The target is a bacterial lactoylglutathione lyase.

Target sequence: MEFLWATITVRNMEESLEFYQEIVGLSLNRRVQSNETTELAFLGDGQTQIELIHHSGRQAPETGKGISLGFAVEDLELMMERIKDKGLTMYDGPFAPNPHVRFFYVLDPNGLKIQFVERR

Starting minibinder sequence: NEWIRWLSDEEYNRLSPEEKEEYRREVVRYVVDFLRRLGVFTKEGAEHQIRFSLEGKEYADRVLKELEEYLRSQ

Co-folded model of the target and the binder:
Amino acid sequence: MEFLWATITVRNMEESLEFYQEIVGLSLNRRVQSNETTELAFLGDGQTQIELIHHSGRQAPETGKGISLGFAVEDLELMMERIKDKGLTMYDGPFAPNPHVRFFYVLDPNGLKIQFVERR
Amino acid sequence: NEWIRWLSDEEYNRLSPEEKEEYRREVVRYVVDFLRRLGVFTKEGAEHQIRFSLEGKEYADRVLKELEEYLRSQ
């Protein structure tokens, strides 16, 4: 069993692409106009990707409250500085709940919780 | 430095009164130092971190009181 991707239906494709590339640091793998009203983008060059879907002329659904996406960072302090320098507000944290993880959250442009995690 | 492990209620309750006080001081120093090194320290942020890490632990309020004492002594 392989975990291929998580799919986010986005409010604005360009805004979400900017967030996942410039803030999260994922590379754009491919971007496809699937039909006249649906655009897809795949981000990441690892085993698991983020899929963005934009439906023109439709309102994006609300993001689920019980879901967040976690991304590993090598240095939490540097990531917090990067977030601040990009003009983003930390949604929650930082936390150090055990000897193995430290993390904080931001919201993506769609209101999805994004967790940046330093691990040991 | 080292990343801390929080005691369970059972582990905490086995400590002597002096050991409990020392542990609470250590927790407070750890949380304050963690937030200060990250450049985001506020009293409210330290309280939030403590409530998050110690959620459901009976001794959490004692650690919050220790934070108050620590900050007053600064």

All structures and binding outcomes here are computed predictions, and none has been measured.

The first step compares Ile4Met+Arg5Lys with the starting design, and predicted binding is judged better. In the binder's opening loop, residue 4 still only grazes target Asn98 and Pro99, and Lys5 rests on Pro99 as arginine did. Binder Trp6 loses a hydrogen bond to the backbone of target Ala96, so the contacts do not explain the gain. This variant becomes the parent, the design on which swaps are made until a better one replaces it.

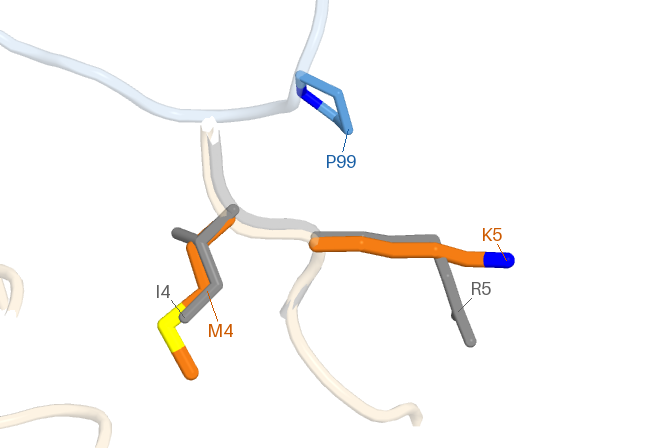
Ile4Met+Arg5Lys beside target Pro99, with old side chains gray, new ones orange and target residues blue. The close-ups each come from a single predicted structure, whose polar contacts are dashed; a bond that most other predictions lack is treated as absent in the text.

The parent is altered by Leu35Phe+Val40Leu, and its modelled grip is greatly loosened. Binder Leu35 and Val40 both lie against target Pro94, with Val40 also reaching Met80, whereas the variant cannot be placed reliably. Both replacements are hydrophobic but larger, which suggests crowding.

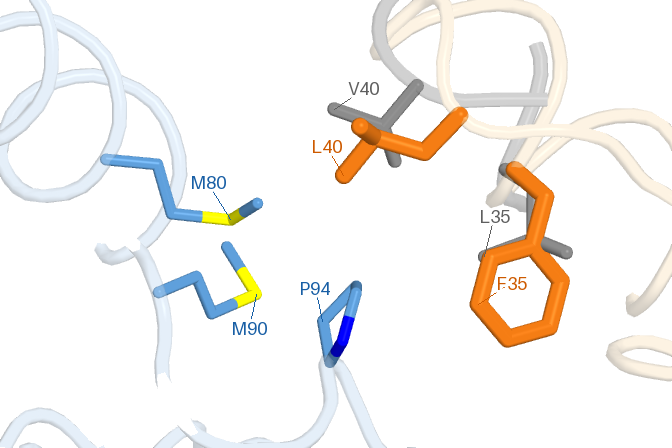
Leu35Phe+Val40Leu near target Met80, Met90 and Pro94.

The Tyr30Asn mutant looks like a wash in the prediction. Tyr30, in the binder's second helix, hydrogen-bonds to target Arg102, while the shorter asparagine finds no lasting partner. That bond seems dispensable here, although contacts in the opening loop shift too. The parent keeps tyrosine.

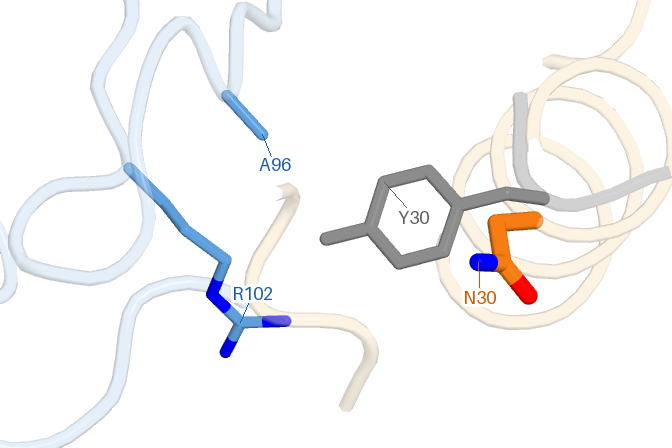
Tyr30Asn near target Ala96 and Arg102.

If Leu35Phe+Leu38Phe is introduced, the computed verdict is severe impairment. Binder Leu38 fits among target Glu77, Met80 and Pro94, but with two rings replacing the leucines no dependable complex forms. Leu35Phe is common to both large losses so far, though neither isolates it.

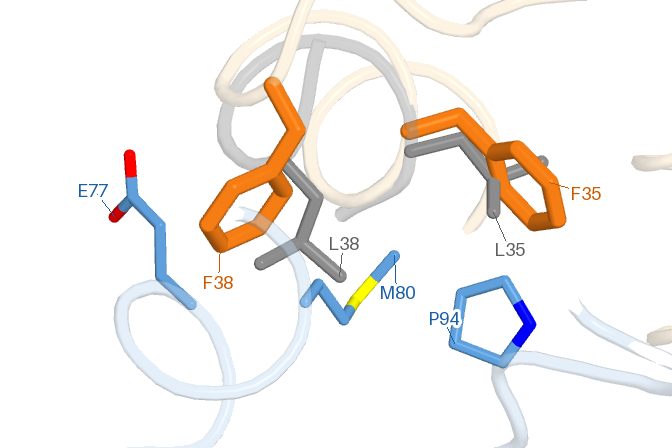
Leu35Phe+Leu38Phe laid onto the parent's pose, with target Glu77, Met80 and Pro94.

Under Lys5Ile, predicted affinity goes down. Isoleucine still meets target Pro99, but hydrogen bonds vanish from binder Tyr30 to target Arg102 and from binder Gln49 to the target's Ala96 backbone. A β-branched residue may set the loop differently from flexible lysine or arginine.

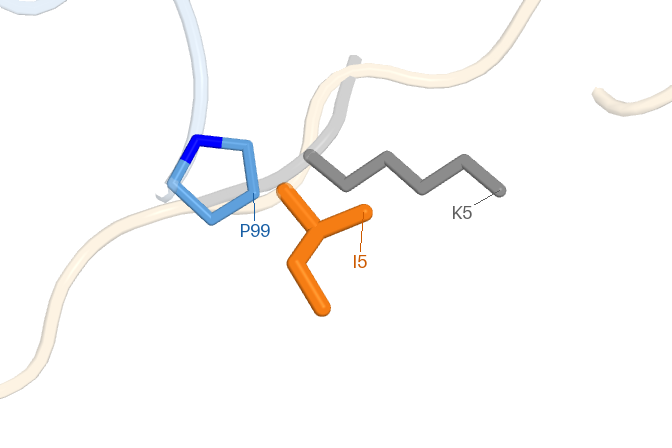
Lys5Ile beside target Pro99.

Set against the parent, Met4Ile+Arg37Tyr+Gln49Leu is predicted to bind far worse. Binder Met4 and Arg37 only skim the target, whereas Gln49, in the third helix, lies on target Phe95 and bonds to the Ala96 backbone. Leucine cannot make that bond, but the variant has no settled placement from which to assign blame.

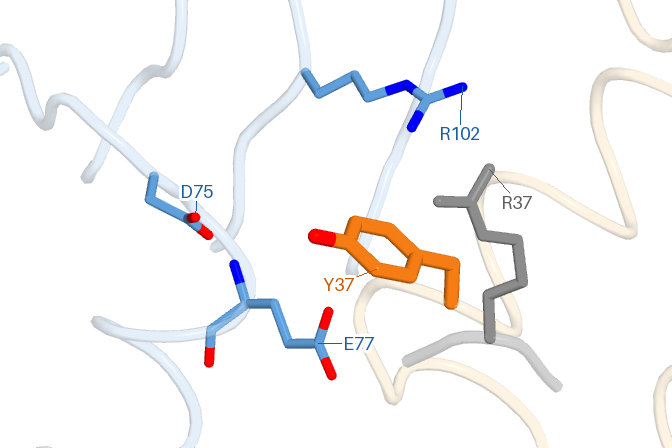
Arg37Tyr laid onto the parent's pose, with target Asp75, Glu77 and Arg102.

With Trp3Phe+Phe52Trp+Ser53Pro, the binder's expected grip is much loosened. Binder Phe52 sits among target Phe95, Pro97 and Phe103, but the variant's position is uncertain. Tryptophan may overfill that site, or proline may distort the third helix, and the part played by residue 3 cannot be separated.

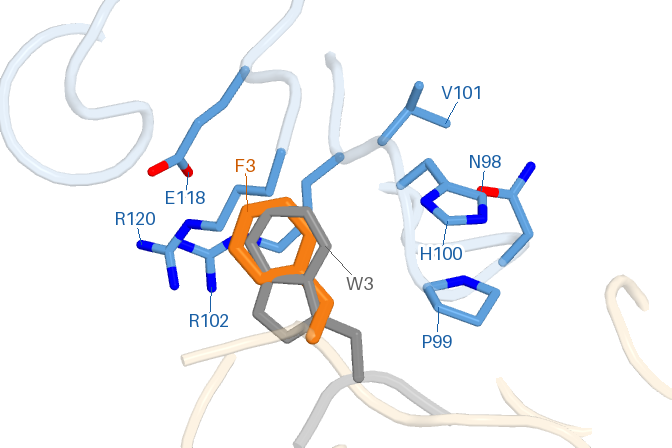
Trp3Phe with target Pro99, His100, Val101 and Arg102.

The Trp3Gln mutant looks like a large setback for predicted binding. Binder Trp3 spreads across target Pro99, His100, Val101, Arg102, Glu118 and Arg120, and this swap alone leaves no convincing complex. The broad ring probably anchors the opening loop in a way a slender amide cannot.

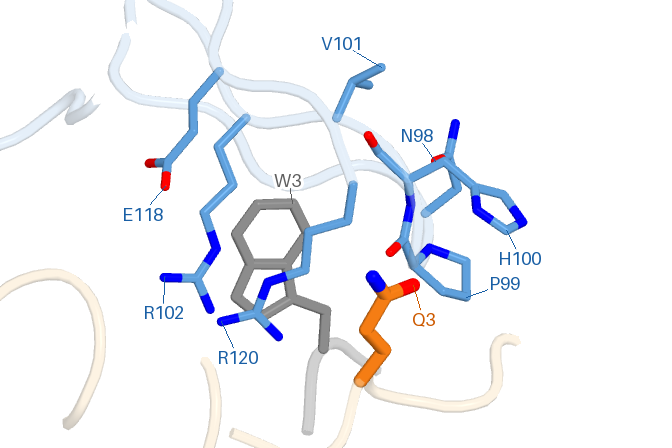
Trp3Gln laid onto the parent's pose, with target Pro99, Arg102, Glu118 and Arg120.

If Trp3Asp is introduced instead, the forecast is again severe impairment. Aspartate might in principle pair with target Arg102 or Arg120, yet no reliable binding mode emerges. Negative charge appears to be no substitute for aromatic surface.

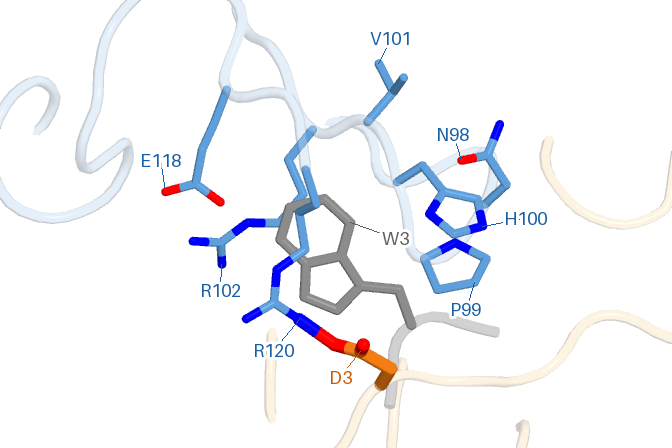
Trp3Asp with target Arg102, Glu118 and Arg120.

Under Trp3Phe+His48Lys+Gln49Met, computed affinity goes up, and all three swaps enter the parent. Binder Phe3 keeps the tryptophan's neighbours and adds a hydrogen bond between its backbone and that of target Pro99. In the third helix, Lys48 turns histidine's hydrogen bond with target Asp92 into a salt bridge, while Met49 gives up glutamine's bond to target Ala96 and makes only light contact. The charge pair is a plausible source of the gain, but it is not tested alone.

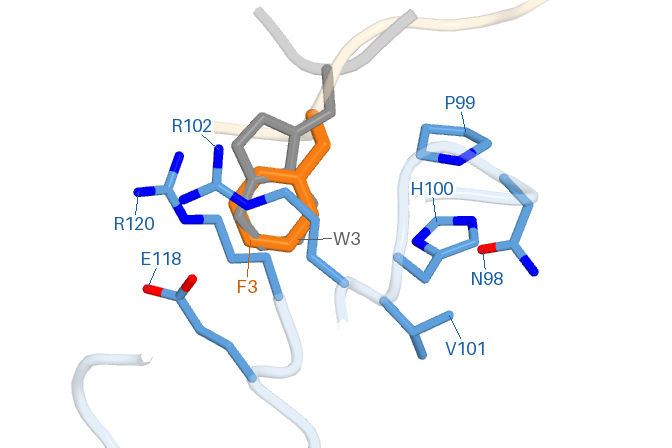
Trp3Phe with target Pro99, His100, Arg102 and Glu118.

Compared with this new parent, Phe3Trp+Lys48His is judged worse in predicted binding. Tryptophan reaches target Arg119 but lacks the backbone bond to Pro99, and the salt bridge to target Asp92 reverts to a hydrogen bond. Binder Leu38 and Gly39 also lose their backbone bonds to target Lys84. Mostly uncharged histidine may be the poorer partner for aspartate.

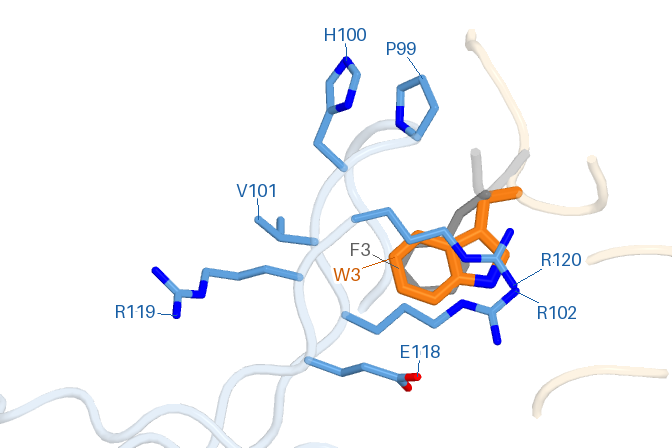
Phe3Trp with target Pro99, Arg102, Arg119 and Arg120.

The binder is next altered by Phe3Trp+Leu35Gly+Met49Gln, and its modelled grip is greatly tightened, making this the parent. Trp3 again reaches target Arg119, now with Lys48 retained, and Gln49 touches as lightly as methionine did. Gly35 nearly abandons target Pro94, but neighbouring binder Phe34 gains contact with target Phe95 and Ala96, and binder Arg37 no longer sits near the like charge of target Arg102. Removing bulk may let the second helix settle better, although no single swap can claim the credit.

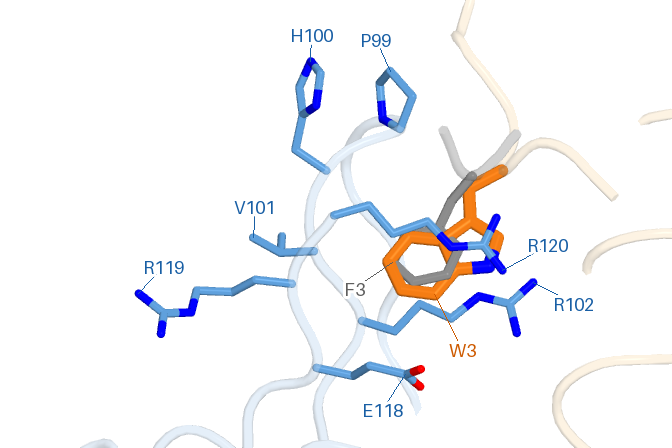
Phe3Trp with target Pro99, Val101, Glu118 and Arg119.

The Trp6Val+Tyr30Lys+Lys48Arg mutant looks far weaker in the prediction. Binder Trp6 lies on target Pro97 and bonds to the backbone of Ala96 and Pro97, whereas the variant finds no clear seat. Valine offers neither a ring nor a side-chain donor, and Lys30 could bring positive charge near target Arg102, so either may contribute.

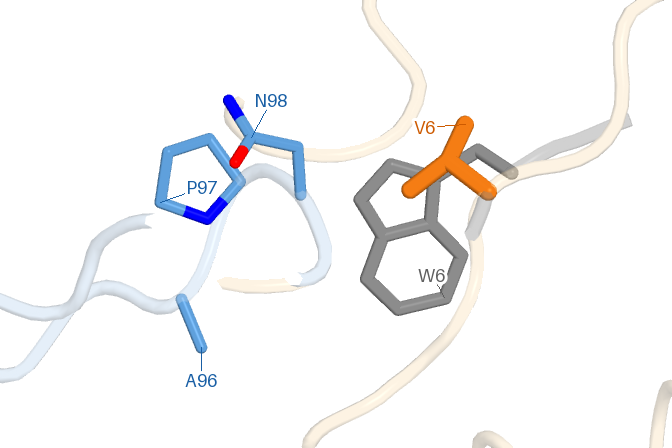
Trp6Val with target Ala96, Pro97 and Asn98.

If Trp6Tyr is introduced alone, the verdict for predicted binding is improvement, and the swap is kept. Tyrosine stays against target Pro97 but makes neither of tryptophan's hydrogen bonds, and binder Ser53 loses its bond to the target's Ala96 backbone. Aromatic rings commonly pair well with proline, which may matter more than those bonds. The contacts do not show why the smaller ring is preferred.

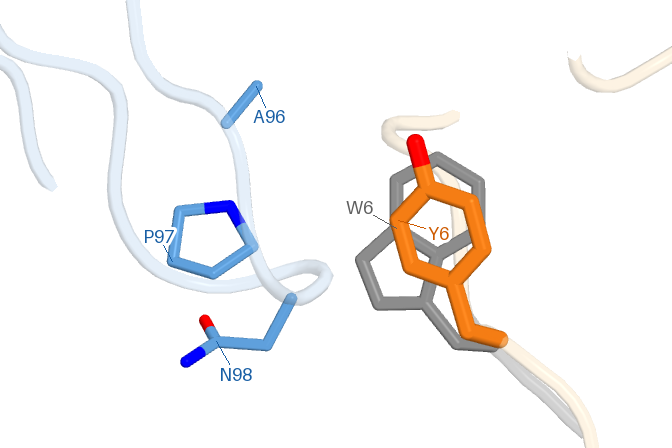
Trp6Tyr with target Ala96, Pro97 and Asn98.

Under Trp3Asn+Gln49Met, expected affinity falls sharply. The parent's Trp3 covers its broad site and its Gln49 now rests on target Pro94 and Phe95, but the variant has no trustworthy placement. Since an earlier parent carried Met49, loss of the ring at residue 3 is the likelier cause.

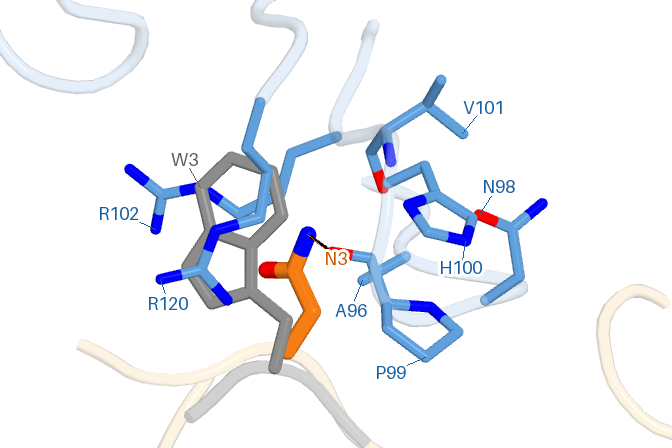
Trp3Asn with target Pro99, His100, Arg102 and Arg120.

Weighed against the parent, Leu38Ser+Ser53Arg is predicted to bind far worse. Binder Leu38 nestles among target Leu76, Glu77, Met80 and Pro94, a largely hydrophobic patch that serine would cover poorly. Arginine also adds bulk where binder Ser53 brushes target Ala96 and Pro97. With no well-defined complex, both explanations remain open.

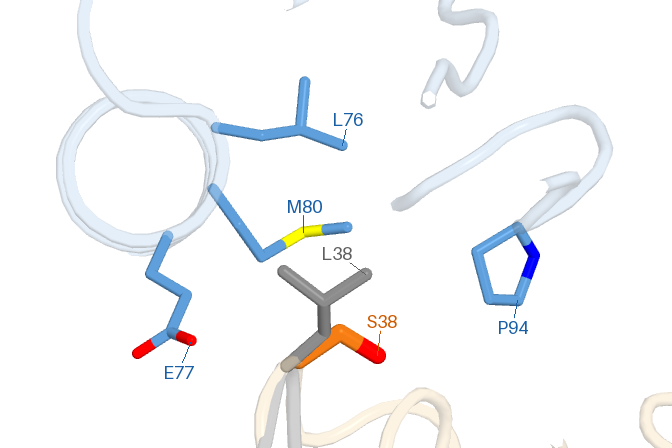
Leu38Ser laid onto the parent's pose, with target Leu76, Glu77, Met80 and Pro94.

Altered by Trp3Tyr+Leu38Gly, the binder has a much looser computed grip. Tyr3 keeps most of the tryptophan's contacts and hydrogen-bonds to target Glu118, but Gly38 only grazes target Met80 and Glu81. Binder Val40 also leaves Met80, and binder Asn1 and Tyr30 lose their hydrogen bonds to the target. The vacated leucine site seems the greater cost, though the swaps are not separated.

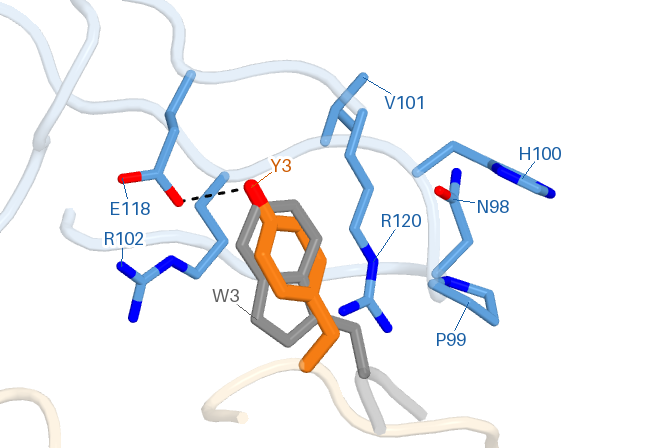
Trp3Tyr with target Pro99, Arg102, Glu118 and Arg120.

The Lys48Arg mutant looks about even with the parent in predicted binding. Arginine preserves the salt bridge to target Asp92 and adds contact with Phe95 to no evident benefit, suggesting that either long, positive side chain serves. Lysine stays.

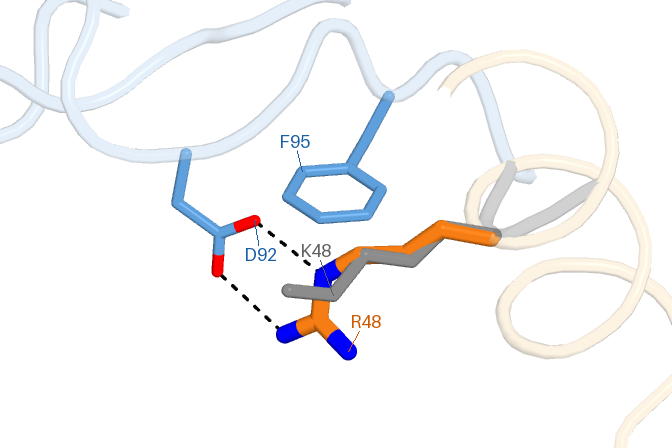
Lys48Arg with target Asp92 and Phe95.

If Phe34Asn+Arg37Ala+Phe52Pro is introduced, modelled binding is severely impaired. The swaps remove the ring that spans target Leu76, Pro94, Phe95, Ala96 and Arg102, a salt bridge to target Glu77, and the ring beside target Phe103. Proline may also disrupt the third helix. No credible complex remains, and the loss cannot be apportioned.

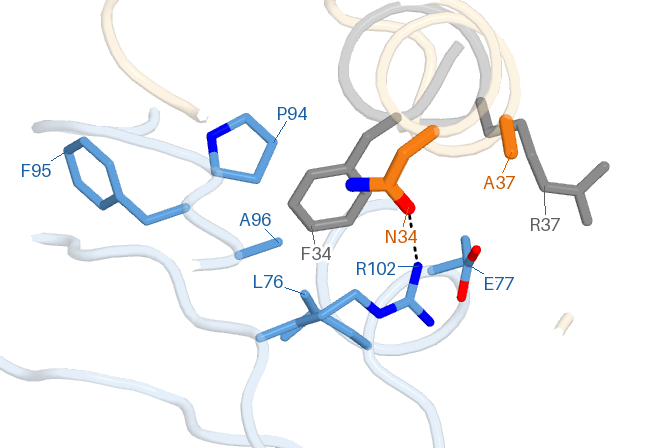
Phe34Asn+Arg37Ala with target Leu76, Glu77, Pro94, Phe95 and Arg102.

The best design is the parent established by Trp6Tyr. It differs from the start by Ile4Met+Arg5Lys+Trp6Tyr+Leu35Gly+His48Lys and is predicted to bind far better, through a confidently modelled interface.

Final sequence: NEWMKYLSDEEYNRLSPEEKEEYRREVVRYVVDFGRRLGVFTKEGAEKQIRFSLEGKEYADRVLKELEEYLRSQ

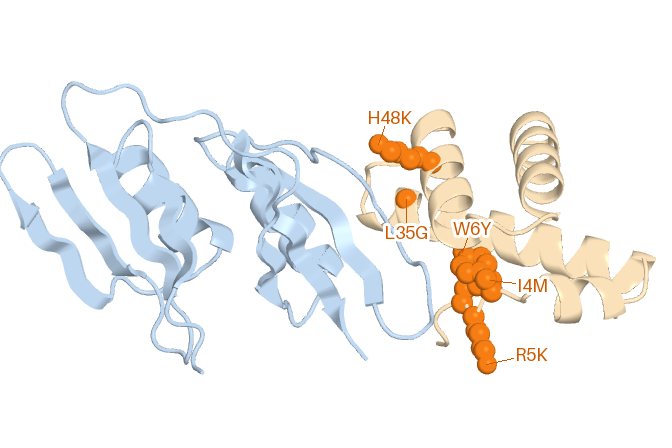
The final complex, with the target pale blue, the binder pale orange and side chains that differ from the start as orange spheres.

The predictions favor a binder that surrounds the target's proline-rich loop, from Pro94 to Pro99, with aromatic rings. Binder position 3 calls for tryptophan or phenylalanine, and position 6 does better with tyrosine than tryptophan against target Pro97. Binder Phe34, Leu38, Val40 and Phe52 supply hydrophobic contact from target Leu76 and Met80 across to Phe103, though they are only ever changed alongside other residues. Around this core, the favored designs offer lysine or arginine at binder position 48 to target Asp92, keep lysine at 5, and have glycine at 35. The changes to avoid are nonaromatic polar residues at 3 and isoleucine at 5 and, on the less certain evidence of combined swaps, added bulk at 35, a small residue at 38 and proline in the third helix.